The starting design is a 92-residue helical minibinder set against an HTH HARE-type domain-containing protein from Anaerolineae. All structures here are modeled, so read every effect on binding as a prediction, not a measurement.

Target sequence: MKILEPDYNSPPITDQALKILDVLQDKPGEWMKRKEIALALGKRRLTPYDIELLQRLCDEKLAEIGKRPNPTPIGFEYAYRAMSED

Starting design: HYSNYVISEKELREFLRQFGDARDMSKMEIQLMLEDWKEVAKKMGREKEAERSLARFEKKLGDLANRPGATPEEVAKLLIEVWRALKRFIAQ

Computed backbone of the complex, before any changes:
């Protein structure tokens, strides 16, 4: 769903997007892996829609994405955190 | 019971529509599926049954991850292959 007014700098807000943002904001400053976010939402895995909403939150600067080195075949994992408010 | 360890076909199609050109996103999805496969095999007491398939797919993923010229299509093909194999494993 599109933002109602472009001058507010608000993301497109859905109930699911708000739940994801709440999950990230419950651990301010902490990076959460996709599996950890899913667990906090009561799921085994993020759906493609959940991943799209995470990207939208990052695009709107309410969250940020990071790549962390890890010892897996691909060598990295994605993690997210709520954007710091200053 | 264990069906929530694998995304539905509709969700797979949607993932590929949204992220199929994003090689790193698709590689990550494959990695997560392999991790879910290990977990479900452990919970079902079928670790030995899954061992050869997991080793093969982990090698394929590592080979794709190390090849700078790997195309989004090659990664998407592997994602579909792993998805089908995991779905079959869970259904047994």

The binder's opening loop lies along the target's Arg44 and Arg45, and its first helix covers Pro48, Ile51 and Glu52. Its second helix reaches the target's strand at Phe76 to Tyr78 and offers acidic side chains to Arg34, Lys35, Arg44, Arg45 and Lys67. The second and third helices meet the target's loop at Pro73 and Ile74. Each trial modifies the incumbent, the best design so far.

## Trial 1: Helices 1 and 2

Problem: What does E14L/Q18N/K27L do to predicted affinity for the target?

Solution: It raises it greatly, and this variant becomes the incumbent. The binder's Glu14 sits near the like charge of target Glu52, whereas Leu14 rests against target Pro48 and Tyr49. Binder Asn18 hydrogen-bonds to that glutamate, which Gln18 simply touches, and Leu27 meets target Ile74 more fully than Lys27. Better nonpolar contact and less repulsion are plausible causes, but no substitution can take the credit alone.

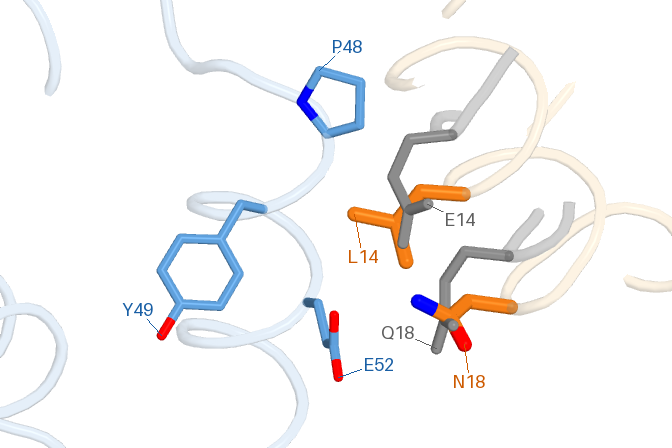
E14L and Q18N near target Pro48, Tyr49 and Glu52, with old side chains gray, new ones orange and target residues blue. Throughout, dashed lines are the polar contacts of just the one model drawn; the text counts only contacts that most of the models share.

## Trial 2: Position 28

Problem: True or false: compared with the incumbent, M28E changes predicted binding very little.

Solution: False; predicted binding improves, and the substitution is kept. In helix 2, the binder's Met28 lies across target Ile74, Phe76, Glu77 and Tyr78. Glu28 trades some of that contact for a salt bridge to target Arg34 and a hydrogen bond to the Tyr78 backbone, while binder Glu29 regains its own bridge to that arginine. A carboxylate probably suits this spot because it satisfies two polar partners at once.

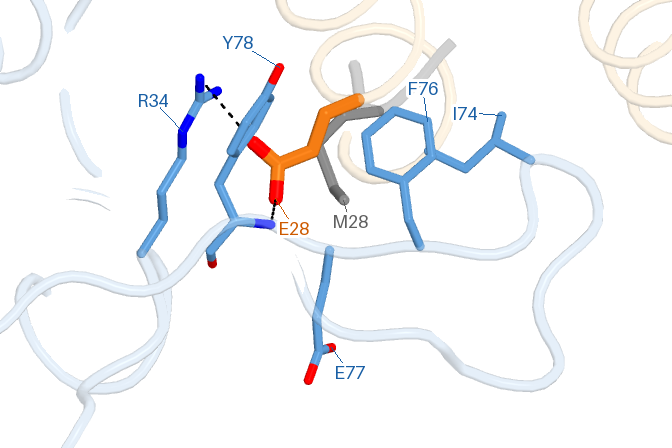
M28E beside target Arg34, Ile74 and Phe76 to Tyr78.

## Trial 3: Positions 15, 19 and 27

Problem: Is F15M/F19I/L27V predicted to bind better than the incumbent, worse, or the same?

Solution: Much worse. Binder Met15 keeps the phenylalanine's contact with target Pro48 but loses Ile51. Binder Ile19 makes no consistent contact where Phe19 covers target Ile51 and Glu52. Since binder Val27 still reaches target Ile74, suspicion falls on the missing rings, though neither is tested alone.

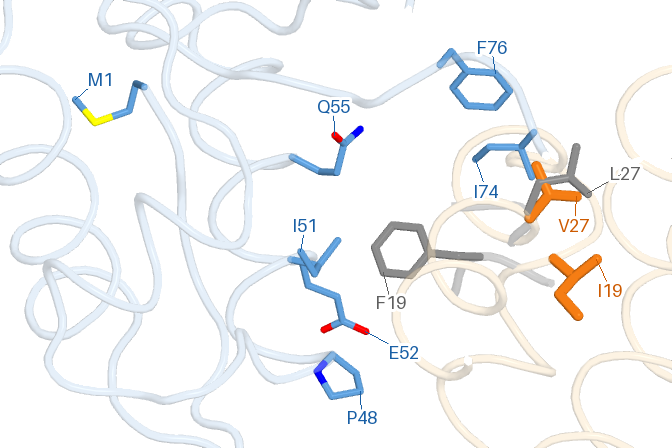
F19I and L27V, with target residues including Ile51, Glu52 and Ile74.

## Trial 4: Position 29

Problem: In the model, does E29L bind more tightly or more loosely than the incumbent?

Solution: Far more loosely. The binder's Glu29 forms a salt bridge with target Arg34, and Leu29 finds no lasting partner. With only one substitution involved, the lost charge pair is the likely cause.

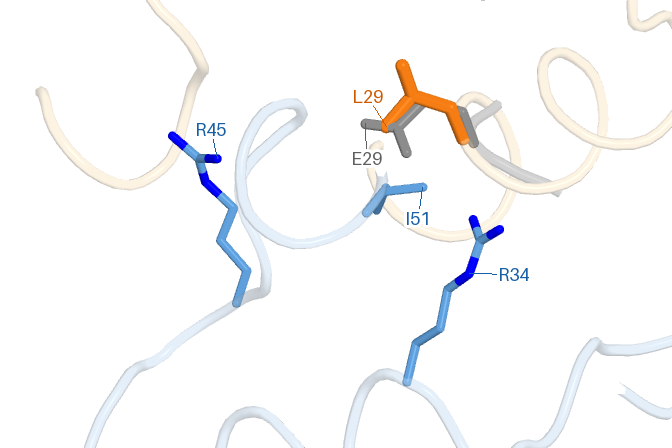
E29L with target Arg34, Arg45 and Ile51.

## Trial 5: Positions 7, 14 and 31

Problem: Does I7L/L14I/Q31P make this a weaker binder in the prediction?

Solution: Yes, much weaker. Binder Leu7 preserves the contacts with target Arg45 and Pro48, but Ile14 only grazes Pro48 and loses Tyr49. Binder Gln31 spans target Thr72, Pro73 and Ile74, while Pro31 retains only the last. The whole binder shifts, perhaps because proline, lacking a backbone NH, disturbs helix 2.

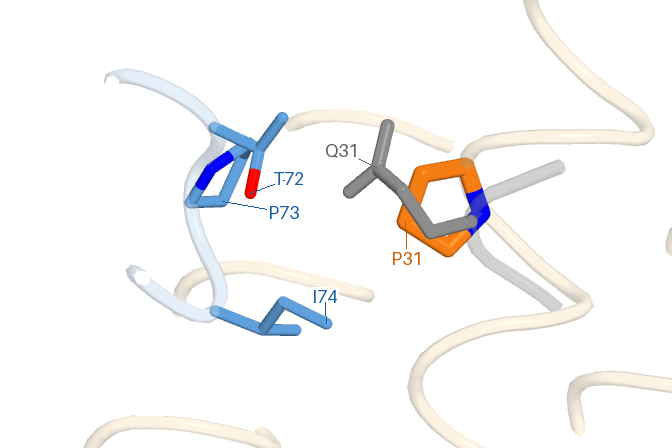
Q31P beside target Thr72, Pro73 and Ile74.

## Trial 6: Positions 14, 15 and 32

Problem: Would you expect L14F/F15P/L32F to loosen the binder's hold?

Solution: Yes, the predicted hold loosens sharply. Binder Phe14 and Pro15 give up their predecessors' contacts with target Pro48, Tyr49 and Ile51, with Pro15 just brushing Glu52. Binder Phe32 still lies against target Arg34. The damage therefore seems to center on helix 1, which loses a ring at 15 and must accommodate a proline.

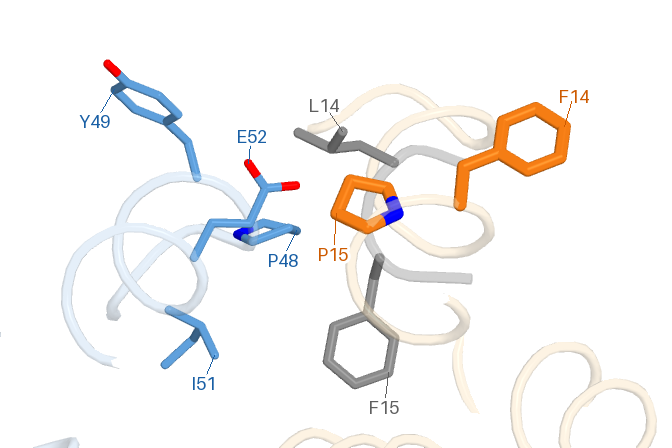
F15P and L14F near target Pro48, Tyr49, Ile51 and Glu52.

## Trial 7: Positions 5, 11 and 28

Problem: What does Y5R/E11L/E28Q do to computed affinity?

Solution: It lowers it greatly. The variant cannot be placed reliably, so its contacts are unknown. In the incumbent, binder Tyr5 touches target Arg44, Glu11 touches Pro48, and Glu28 pairs with Arg34. Removing two acids and adding an arginine plausibly suits this positively charged surface poorly.

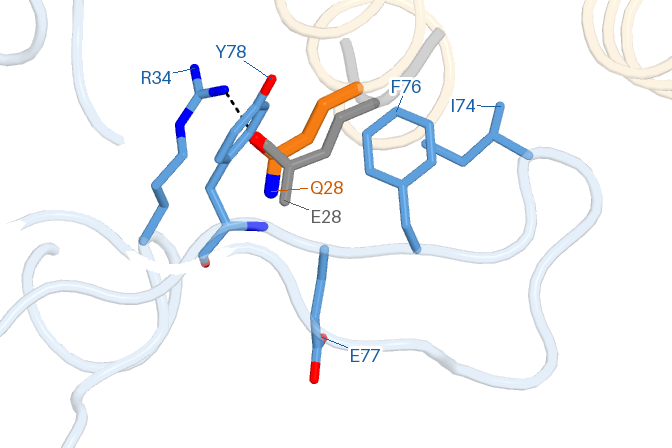
E28Q with target Arg34, Ile74 and Phe76 to Tyr78.

## Trial 8: Positions 18, 19 and 29

Problem: True or false: N18G/F19M/E29M leaves predicted binding nearly unchanged.

Solution: False; predicted binding deteriorates badly. Binder Gly18 loses the hydrogen bond to target Glu52, Met19 touches Glu52 and Gln55 but no longer Ile51, and Met29 cannot form the bridge to Arg34. A new salt bridge from binder Glu11 to target Arg45 does not compensate. Given trial 4, losing Glu29 could be enough by itself.

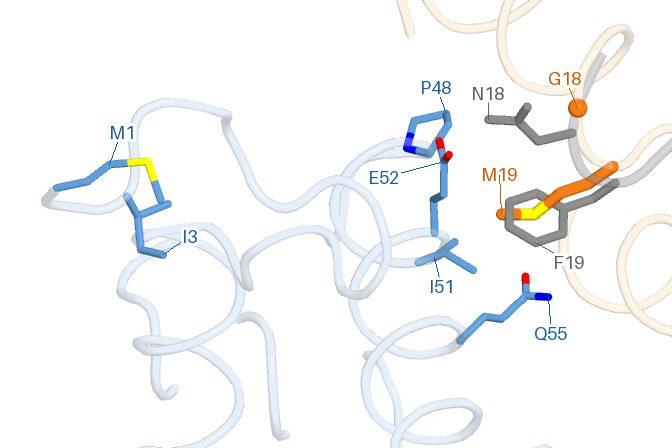
F19M and N18G, with target residues including Ile51, Glu52 and Gln55.

## Trial 9: The opening loop

Problem: Is N4D/I7P better, worse, or the same as the incumbent for modeled binding?

Solution: Better, and it becomes the incumbent. Binder Asn4 only skims target Arg44 and Arg45, whereas Asp4 settles against Arg44 and makes a backbone hydrogen bond to Arg45. Binder Pro7 keeps the contact with that second arginine but gives up target Pro48. Negative charge and a stiffer loop may both help. The gain comes even though binder Asn18 loses its hydrogen bond.

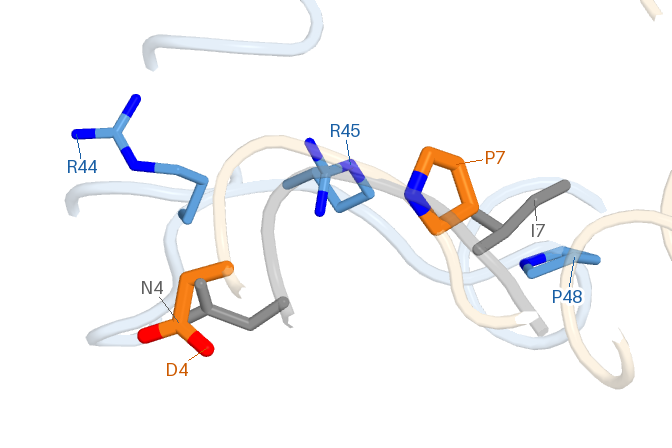
N4D and I7P beside target Arg44, Arg45 and Pro48.

## Trial 10: Position 14

Problem: Is L14E predicted to bind more tightly or more loosely than the incumbent?

Solution: Neither; it is expected to bind about as well, so Leu14 stays. Binder Glu14 still touches target Pro48, although it restores the like charge near Glu52. That repulsion apparently costs little here, which cautions against crediting trial 1 to its removal.

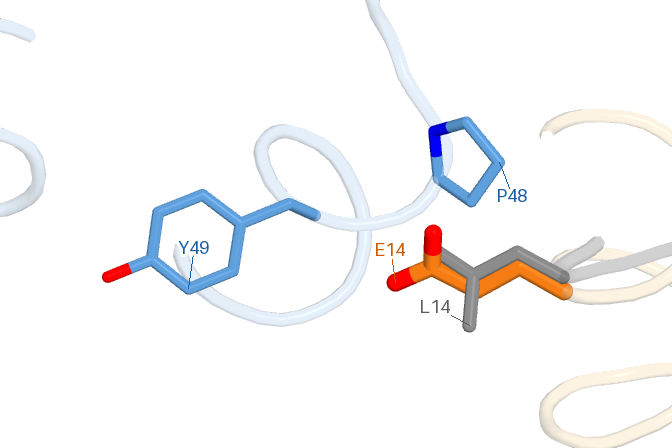
L14E near target Pro48 and Tyr49.

## Trial 11: Helices 2 and 3

Problem: Does D36W/E58Y/A65Y weaken predicted binding?

Solution: Yes, severely, and the model finds no dependable placement. Large rings replace binder Asp36, which pairs with target Lys35, and binder Glu58 and Ala65, which touch target Pro73 and Ile74. Crowding and lost charge are both possible, but no contacts are available to distinguish them.

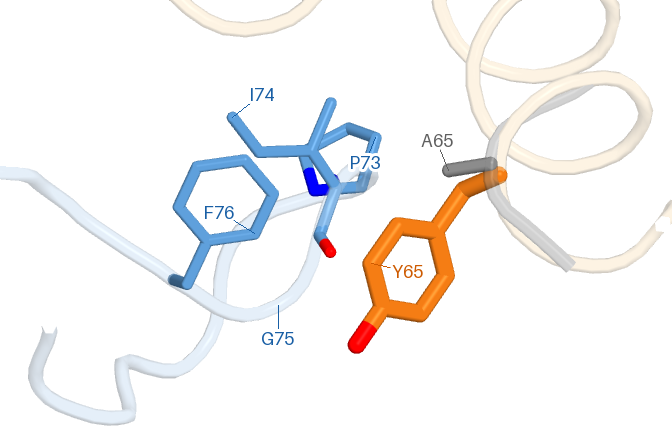
A65Y laid onto the earlier design's pose, beside target Pro73 to Phe76.

## Trial 12: Positions 11, 18 and 62

Problem: Would you expect E11H/N18R/G62T to loosen the hold on the target?

Solution: Yes, the computed hold is far looser, again without a trustworthy arrangement. In the incumbent, binder Glu11 rests on target Pro48, while Asn18 and Gly62 lightly touch target Glu52 and Pro73, respectively. Those modest contacts do not explain so large a loss.

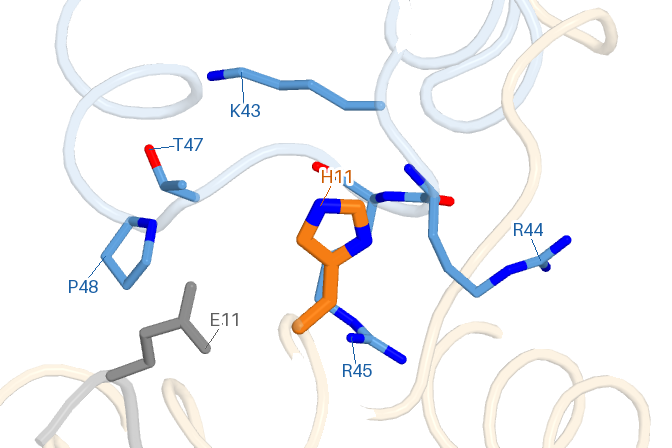
E11H laid onto the earlier design's pose, near target Lys43 to Arg45, Thr47 and Pro48.

## Trial 13: Position 36

Problem: What does D36K do to predicted affinity?

Solution: It lowers it. Binder Asp36 forms a salt bridge with target Lys35, while Lys36 instead hydrogen-bonds to the backbone of target Arg44. That bond apparently cannot repay the lost pair and the added positive charge among basic residues.

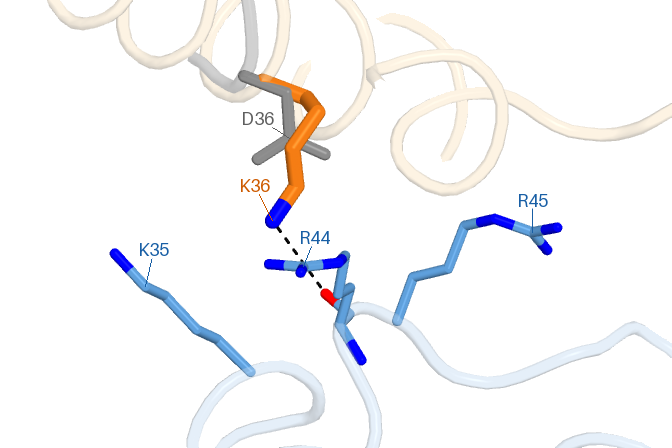
D36K with target Lys35, Arg44 and Arg45.

## Trial 14: Positions 6, 7 and 25

Problem: True or false: V6I/P7Y/M25I changes modeled binding very little.

Solution: True, and the incumbent stays. Binder Ile6 gains a backbone hydrogen bond to target Arg45, and Tyr7 extends from Arg45 to Thr47 and Pro48. Binder Ile25, however, only brushes target Gln55 and Tyr78, where Met25 lies against the tyrosine. Gains and losses may cancel, or each may be small.

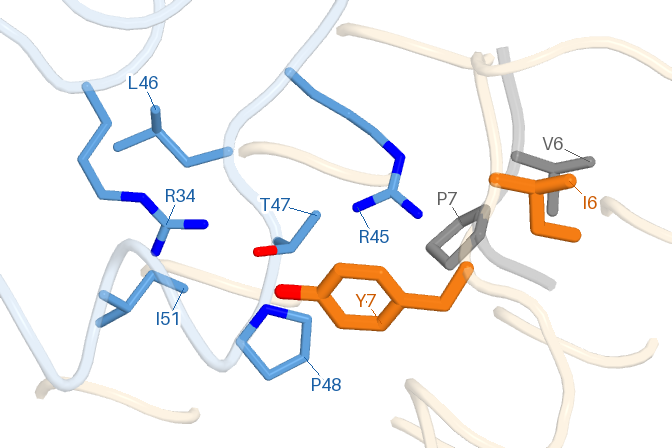
P7Y and V6I, with target residues including Arg45, Thr47 and Pro48.

## Trial 15: Positions 27, 28 and 58

Problem: Is L27M/E28R/E58I computed to bind better, worse, or the same?

Solution: Much worse. The binder moves, and its Arg28 pairs with target Asp59, abandoning the glutamate's bonds to Arg34 and Tyr78. Binder Met27 and Ile58 lose their predecessors' contacts with target Ile74 and Pro73. Charge reversal beside target Arg34 may drive the move, though the substitutions are not separated.

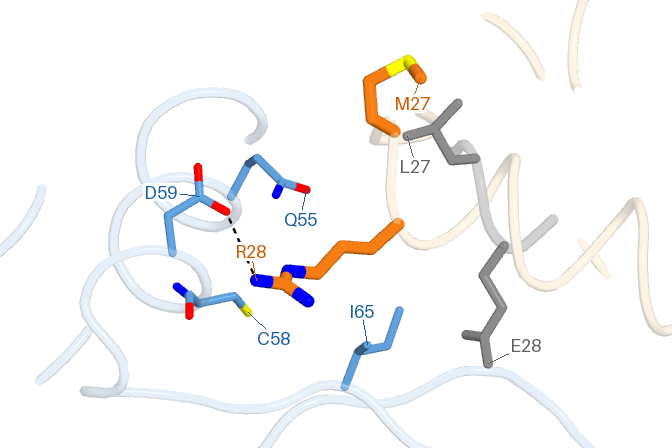
E28R and L27M, with the old binder laid onto the new pose, near target Gln55, Cys58, Asp59 and Ile65.

## Trial 16: Positions 21 and 83

Problem: Does the model have D21N/W83Y binding more tightly or more loosely?

Solution: Neither; predicted binding is about equal, and the pair is not kept. Binder positions 21, in a loop, and 83, in helix 4, make no regular contact with the target before or after, which probably explains the indifference.

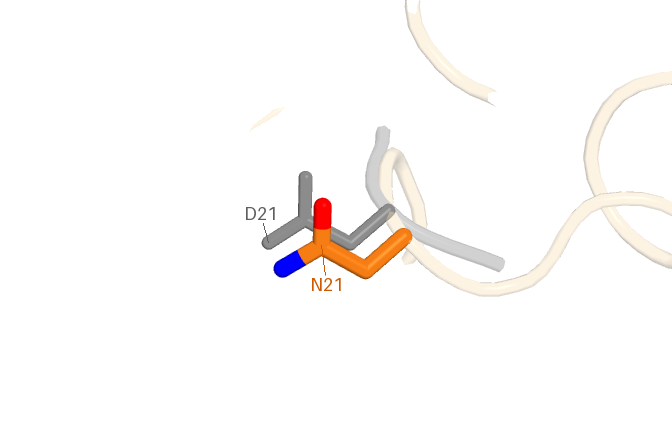
D21N, with no target residue close enough to be drawn.

## Trial 17: Position 18

Problem: Does N18S make the design a weaker binder, as computed?

Solution: No, predicted binding is essentially unchanged, and Asn18 stays. Binder Ser18 touches and hydrogen-bonds to target Glu52, which the asparagine now only grazes. As trial 9 suggests, this bond seems to add little.

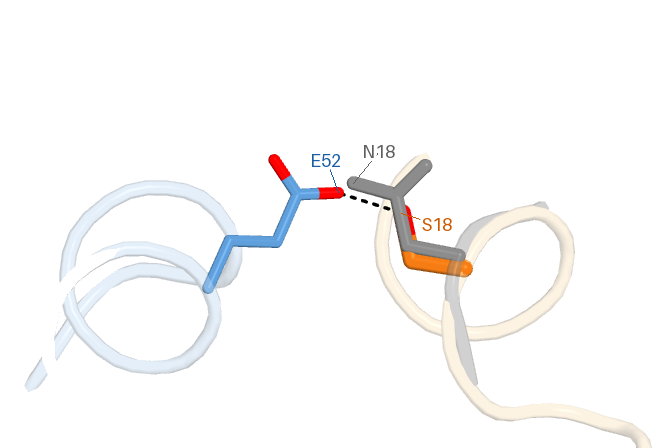
N18S beside target Glu52.

## What the target wants

The best design is that of trial 9, carrying N4D/I7P/E14L/Q18N/K27L/M28E. It is predicted to bind far better than the start, with a confidently modeled interface.

Final design: HYSDYVPSEKELRLFLRNFGDARDMSLEEIQLMLEDWKEVAKKMGREKEAERSLARFEKKLGDLANRPGATPEEVAKLLIEVWRALKRFIAQ

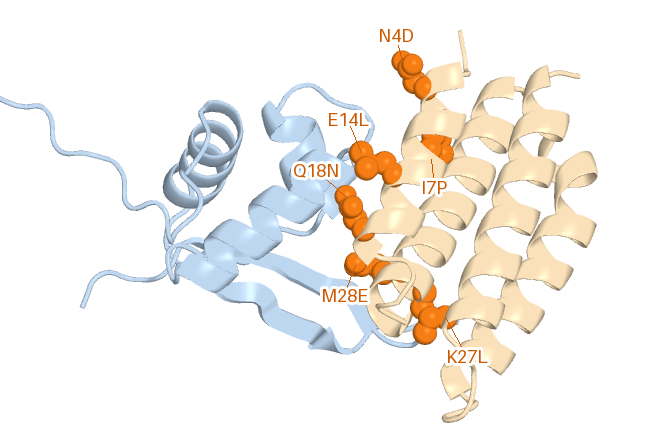
The final complex, with the target pale blue, the binder pale orange and side chains that differ from the start as orange spheres.

Above all, the predictions favor acids on helix 2: binder Glu28 and Glu29 at target Arg34, and binder Asp36 at target Lys35. Each is supported by a single substitution. Binder Asp24 and Glu39 add salt bridges to target Lys67 and Arg44, but are untested.

On evidence from combined substitutions, the predictions also favor binder Phe15 and Phe19 over the target's Pro48, Ile51 and Glu52, binder Leu27 and Gln31 against the loop around target Ile74, and binder Asp4 with Pro7 along target Arg44 and Arg45. Binder position 14 accepts leucine or glutamate, and 18 accepts asparagine or serine.

The models argue against neutralizing or reversing the acids at 28, 29 and 36. Less directly, they disfavor replacing the two phenylalanines, putting proline into the contacting helices, and crowding the target's Pro73 and Ile74 with large rings.